Nanobody variants against the regulator of nucleoside diphosphate kinase

The target, from Alphaproteobacteria: MSAPTSQEPPIVLDAAWSDRLEELAAVAIRRGLGTVGDRLMAEVARATVLPSAEMPADVVNIGSAVRYRDEVSGREHSVSLVLPQNVDIDRGRISVLTPVGAALIGLRTGATIGWETREGEERRLTVLEVTPAK

The starting nanobody (VHH): QVQLVESGGGLVQPGGSLRLSCAASGFTLSDEYLTWVRQAPGKGPEWIADILGSRSFYRDDSTKGRFTISRDNAKNTLYLQMTSLKPEDTALYYCTAILAEEVYYYGKGPYRGPGTQVTVSS

Predicted structure:
């Protein structure tokens, strides 16, 4: 039973990526990579999946630039969510196969969600701004 | 040490076929994120196809109709079978591998090979 007092925001996924996200989750589970695979699988399972043309501009998608706030520190961060072949952590390009990336995918501007660091620490983030892929 | 070495490129007439190979060493390519990318002179890199777990994904329906990505785990080799080749397919083709543990723990980007040239011309 999911935690009934936890508010889980809706997740909206692009049909262009939803199957690939499911496969990434399955790989992460098989390789035992913390909890990111289970998290991503649960998000895919509960998501509303829309055709690419119908994706809202304010939803985090593959290619989005995202500004978010870490609710523990109060600090804001800017990242781009990219395909694995385009990962560049020094330039803020992160994959959904990371704890933050898995937490961000499919969230609308204003949503707050919990996530777990690689060390097992519980954190929260709030999406402040989404800029779609150009 | 991780290495990817492509082969199978060459000069081919329009309508022809080629099979590209990407031999992997230093890691087992099963369950890793494997991609074929091409780059024509003066253009940015263009993702063609990727294989992840038991599934393959293609840039678009046109690519899916002409190109097939596959892997042979026993030979630790990734393939791209290309048919109905056109002059616009002329490019350097290279494979990439993203190792799931390295992405997860270190945010590391892909390994890539030096590529194999495909030239489609009459």
């Amino acid at each position: 039973m999911s935690a009934p007092t936890s508010q889980e925001p809706p997740i909206v996924l692009d049909a262009a990526w939803s199957d690939r996200l499911e496969e990434l989750a399955a790989v992460a589970i098989r390789r035992g990579l913390g909890t990111v695979g289970d998290r991503l699988m649960a998000e895919v399972a509960r998501a509303t999946v829309l055709p690419s043309a119908e994706m809202p501009a304010d939803v985090v998608n593959i290619g989005s630039a995202v500004r978010y706030r870490d609710e523990v520190s109060g600090r804001e961060h800017s990242v781009s969510l990219v395909l694995p072949q385009n990962v560049d952590i020094d330039r803020g390009r992160i994959s959904v196969l990371t704890p933050v990336g898995a937490a961000l995918i499919g969230l609308r501007t204003g949503a707050t969600i919990g996530w777990e660091t690689r060390e097992g620490e519980e954190r929260r983030l709030t999406v402040l701004e989404v800029t779609p892929a150009k | 040490q991780v290495q990817l070495v492509e082969s199978g490129g060459g000069l081919v007439q329009p309508g022809g076929s080629l099979r590209l190979s990407c031999a992997a060493s230093g890691f087992t390519l099963s369950d890793e994120y494997l991609t074929w990318v091409r780059q024509a002179p003066g253009k940015g890199p263009e993702w063609i196809a990727d294989i992840l777990g038991s599934r393959s994904f293609y840039r678009d329906d046109s690519t899916k109709g002409r190109f097939t990505i596959s892997r042979d785990n026993a030979k630790n080799t990734l393939y791209l079978q290309m048919t109905s080749l056109k002059p616009e397919d002329t490019a350097l083709y290279y494979c990439t591998a993203i190792l799931a543990e390295e992405v997860y723990y270190y945010g590391k980007g892909p390994y890539r090979g030096p590529g194999t040239q495909v030239t489609v011309s009459s």

The site on the target combines charged helix residues (Asp19, Arg20, Glu23, Arg30, Arg31) with nonpolar Leu24 and Val27. Loops supply Leu33, Pro84, Gln85, Leu97 and Arg118, and a strand runs through Arg93 to Ser95. Numbering is sequential along each chain and follows no antibody scheme.

All structures and outcomes here come from computation, not measurement. Each mutation is made in the working design, the best so far, which is initially the starting nanobody.

Q: Does E32Q make the binder less effective in the predictions?

A: No, about equally effective, and the working design stays. Glu32 in CDR1 forms a salt bridge with target Arg31, which neutral glutamine only grazes. With a few packing contacts traded elsewhere, this charge pair seems dispensable.

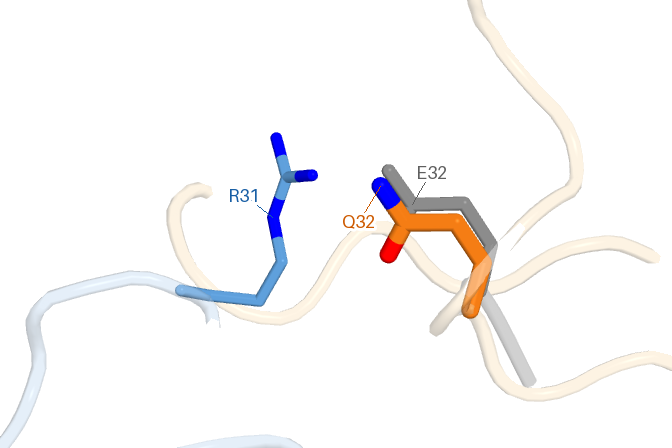
E32Q beside target Arg31, with the old side chain gray, the new one orange and the target blue. Dashes in these pictures mark polar contacts in a single prediction; only those that persist from model to model count as bonds in the text.

Q: Relative to the working design, is Y104A predicted to bind more tightly or more loosely?

A: Far more loosely. Tyr104 in CDR3 rests against target Leu33, Val36, Pro99 and Arg118, with a backbone hydrogen bond to Arg118. Alanine yields no reliable model of the complex, suggesting that the ring is an anchor.

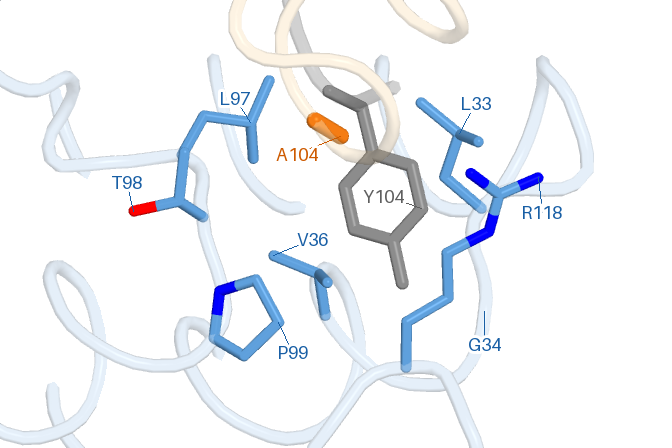
Y104A among target Leu33, Val36, Pro99 and Arg118.

Q: Is G107P likely to strengthen binding?

A: No, it is predicted to weaken it greatly. Gly107 in CDR3 brushes target Val87 and Ile89, and proline finds no consistent contact. So small a change hardly explains the drop, though proline's rigid backbone may distort the loop.

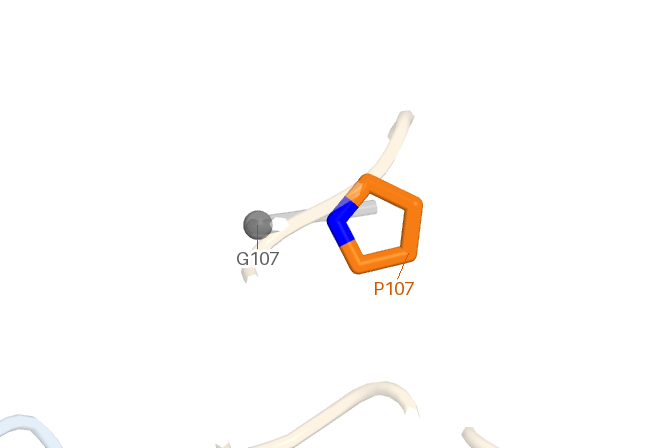
G107P, with the old binder overlaid on the new pose and no target residue near enough to draw.

Q: With Y104H, would the modelled binder hold the target more firmly?

A: No, much less firmly. Where tyrosine fits against the target patch around Leu33 and Pro99, histidine leaves the binder without a dependable placement. A smaller, more polar ring apparently cannot substitute.

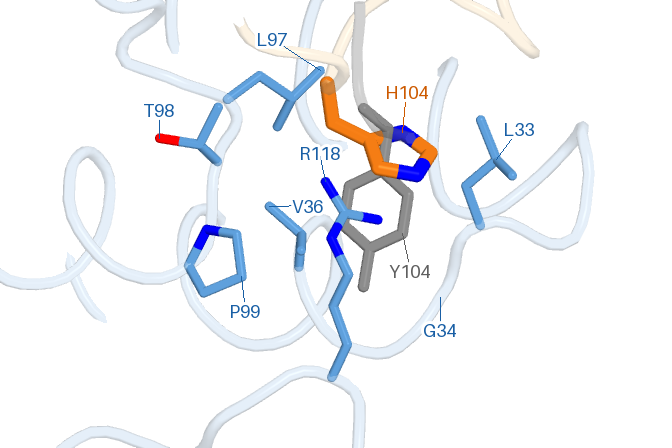
Y104H with target Leu33, Val36, Pro99 and Arg118.

Q: Which way does predicted binding move with G53R?

A: It stays about flat, so Gly53 remains. Glycine at this CDR2 position skims target Glu23, Val27 and Arg30. Arginine lies against target Glu23, Ala26 and Val27 and forms a salt bridge with Glu23. The cost of immobilizing a long, charged side chain may cancel those gains.

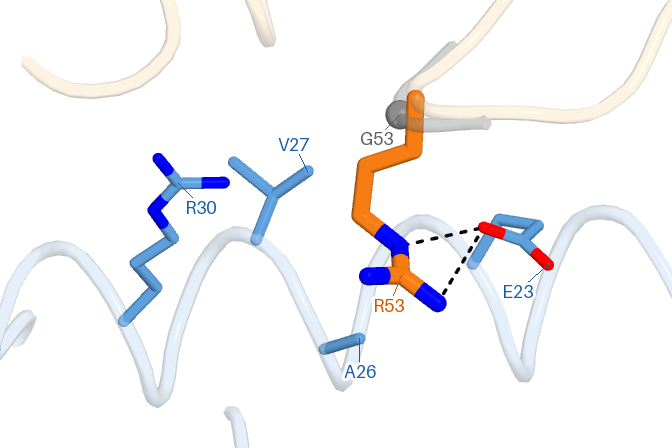
G53R near target Glu23, Ala26, Val27 and Arg30.

Q: What is the computed effect of R55E on binding?

A: Negative. Arg55 in CDR2 contacts target Asp19 and Glu23, forming a salt bridge with Asp19. Glutamate loses that bridge and puts a negative charge beside Glu23, so repulsion probably contributes.

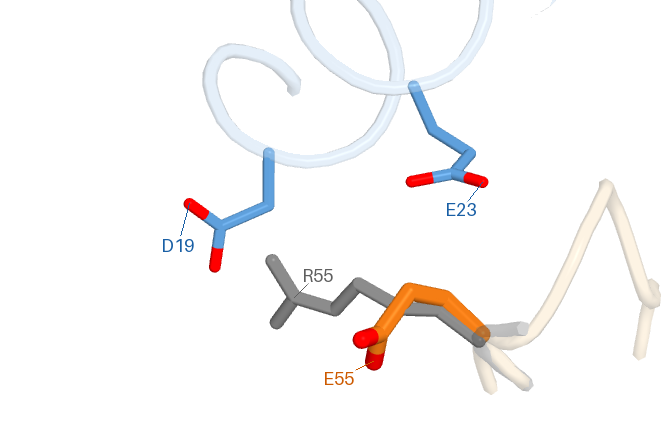
R55E beside target Asp19 and Glu23.

Q: Is Y33F expected to make the binder less effective?

A: No, more effective, and this becomes the working design. Tyr33 in CDR1 contacts target Leu24 and Pro84, and phenylalanine adds Val27 and Leu97. Removing the hydroxyl probably lets the ring settle into this nonpolar patch.

Nearby, binder Ser54 gains a hydrogen bond to target Glu23, which binder Phe57 now also reaches. Binder Leu52 trades target Glu23 and Val27 for Arg20.

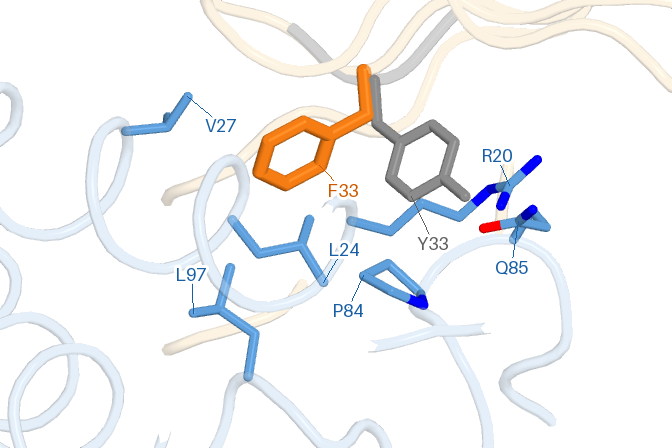
Y33F among target Leu24, Val27, Pro84 and Leu97.

Q: Is G53Q modelled as a tighter or a looser binder than the working design?

A: Looser. Unlike glycine, glutamine hydrogen-bonds to target Glu23 and Arg30 and leans on Val27, but binder Ser54 loses its hydrogen bonds to Glu23. As with arginine here, extra contacts seem to carry a cost, in this case possibly a neighbour's bonds.

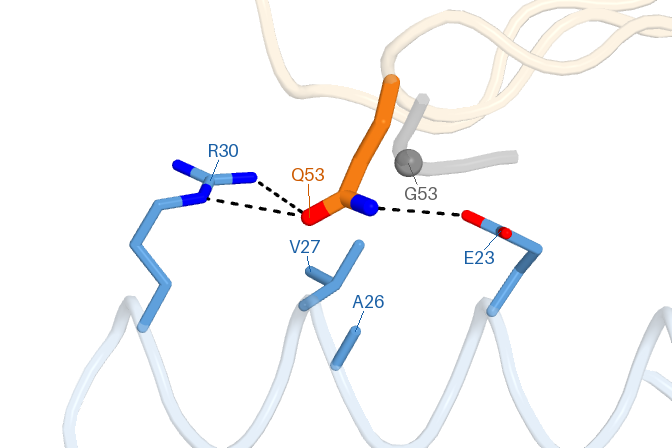
G53Q near target Glu23, Ala26, Val27 and Arg30.

Q: Is G107N predicted to strengthen binding?

A: Yes, and it joins Y33F in the working design. Where glycine scarcely reaches the target, asparagine sits against Val87, Ile89 and Ile94 and hydrogen-bonds to the backbone of Arg93 and Ser95. Its amide can both donate and accept hydrogen bonds, which likely suits this target strand in a way proline cannot.

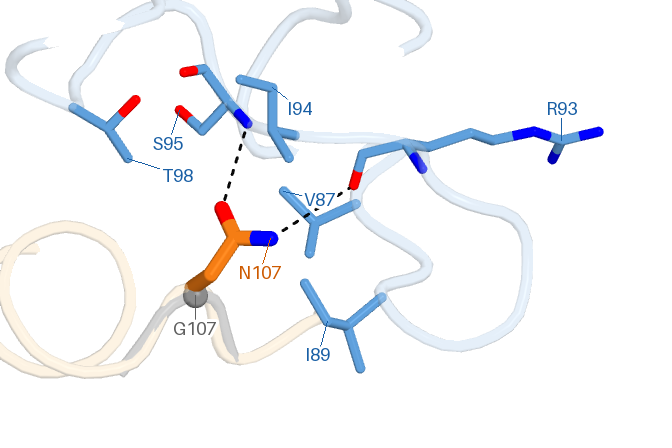
G107N with target Val87, Ile89, Arg93, Ile94 and Ser95.

Q: Would F57Y give a firmer predicted hold on the target?

A: No, a less firm one. Phe57 in CDR2 lies across target Asp19, Arg20 and Glu23, whereas tyrosine keeps only Arg20. Binder Trp47 also loses its packing with target Arg20, as does binder Pro110 with target Gln85. The added hydroxyl may force the ring to shift.

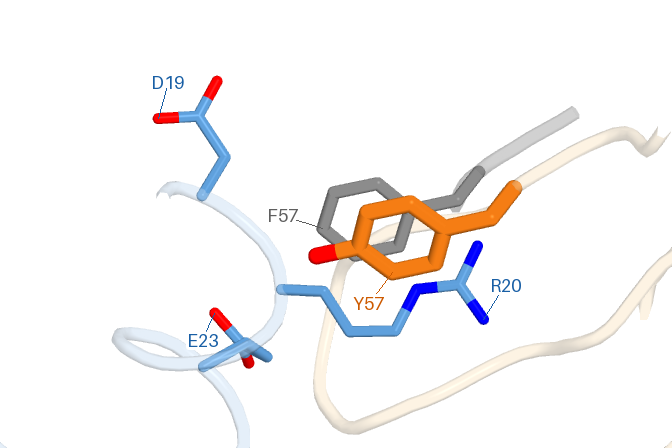
F57Y beside target Asp19, Arg20 and Glu23.

Q: In which direction does computed binding move with A100L?

A: Downward. Ala100 in CDR3 has only glancing contact with target Val27, Arg31 and Leu33. Leucine reaches target Leu24, Val27 and Leu97, exactly the residues that binder Phe33 loses as it picks up target Gln85. The two side chains appear to compete for one patch.

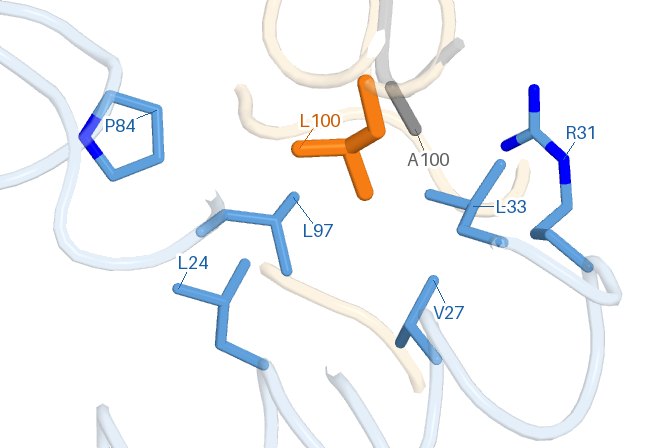
A100L among target Leu24, Val27, Arg31, Leu33 and Leu97.

Q: What is the predicted effect of L52N on binding?

A: Negative. Leu52 in CDR2 presses against target Arg20 and Leu24, while asparagine merely brushes Glu23, Leu24 and Val27. A polar amide is probably a poor replacement for hydrocarbon against this part of the helix.

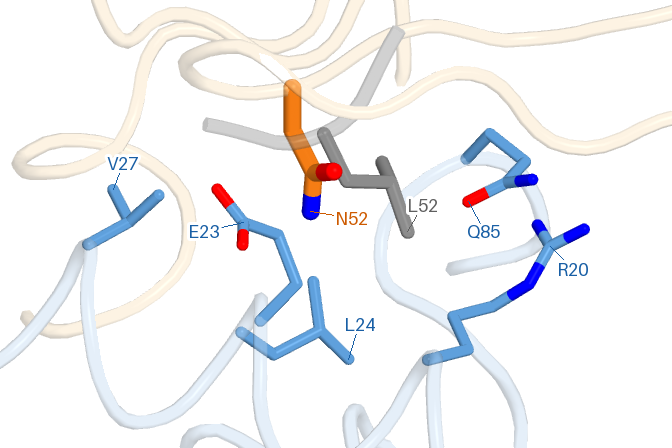
L52N with target Arg20, Glu23, Leu24 and Val27.

Q: Does F57W render the modelled binder less effective?

A: Yes, less effective. Tryptophan keeps target Arg20 and Glu23 but loses Asp19. Binder Leu52 gains contacts, yet Phe33 again gives up target Leu24, Val27 and Leu97. Together with the tyrosine result, this suggests that rings bulkier than phenylalanine disturb the surrounding fit.

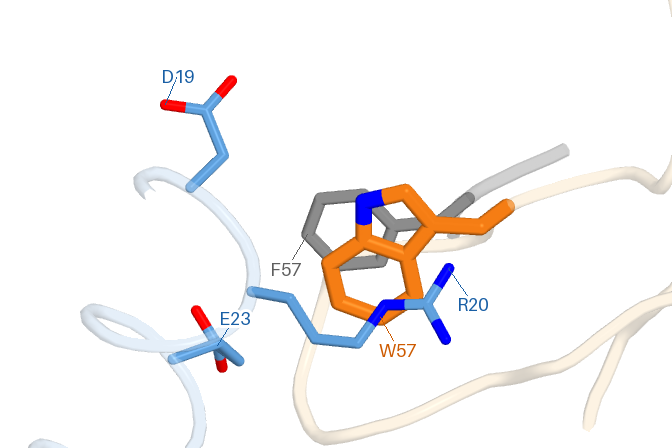
F57W beside target Asp19, Arg20 and Glu23.

Q: Against the working design, is Y104K expected to bind more tightly or more loosely?

A: Far more loosely. With lysine replacing the ring that covers target Leu33, Val36, Pro99 and Arg118, no trustworthy bound structure emerges. A positive charge near Arg118 may hurt, but the similar results for alanine and histidine point to the loss of tyrosine itself.

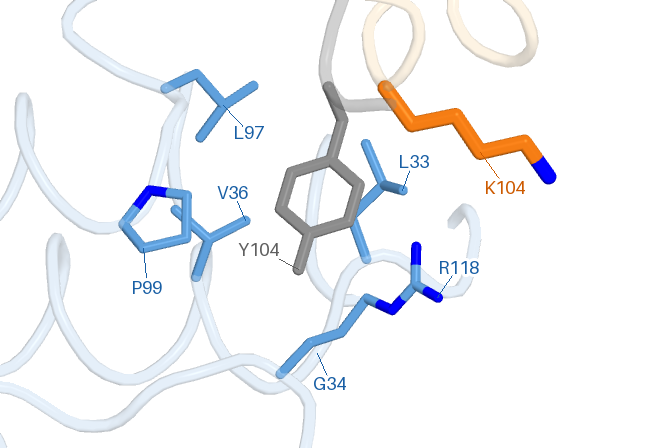
Y104K among target Leu33, Val36, Pro99 and Arg118.

Q: Is I98V likely to strengthen binding?

A: Yes, according to the prediction, and it is kept. Ile98 in CDR3 contacts target Pro84 and Gln85. Valine, one carbon smaller, retains only Pro84, while binder Asp31 gains contact with target Val27. Relief of crowding is possible, but the contacts alone do not explain the improvement.

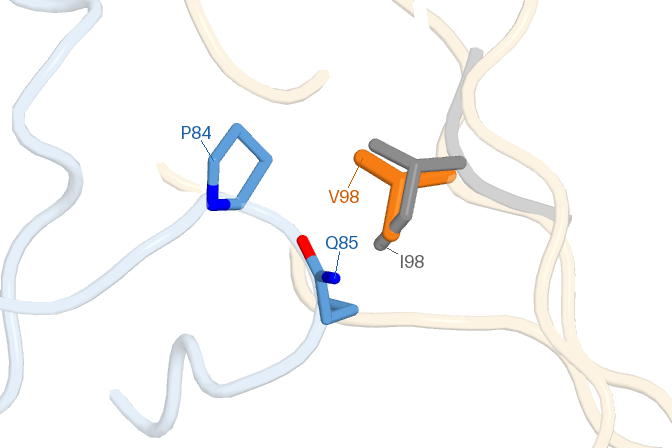
I98V beside target Pro84 and Gln85.

The best design overall carries Y33F/I98V/G107N. Its interface is confidently modelled, and its predicted binding ranks far above that of the start.

Its sequence: QVQLVESGGGLVQPGGSLRLSCAASGFTLSDEFLTWVRQAPGKGPEWIADILGSRSFYRDDSTKGRFTISRDNAKNTLYLQMTSLKPEDTALYYCTAVLAEEVYYYNKGPYRGPGTQVTVSS

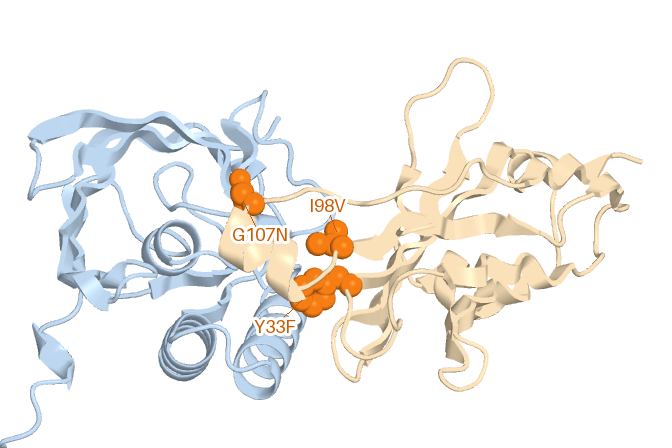
The final complex, with the target pale blue, the binder pale orange and the Y33F/I98V/G107N side chains as orange spheres.

Against this target, the predictions favor three aromatic binder residues: Tyr104 on the target patch of Leu33, Val36 and Pro99; Phe33 among target Leu24, Val27, Pro84 and Leu97; and Phe57 across target Asp19, Arg20 and Glu23. Nonpolar Leu52 and compact Val98 support them on the binder. The favored polar contacts pair binder Arg55 with target Asp19 and binder Asn107 with the target's strand backbone, while the charge on binder Glu32 seems to matter little.

In the binder, the predictions argue against replacing Tyr104, enlarging Phe57, or placing proline at 107, a negative charge at 55 or a polar amide at 52. They also favor leaving Gly53 and Ala100 small, since the larger side chains tried there add contacts without improving the design and can cost other residues theirs.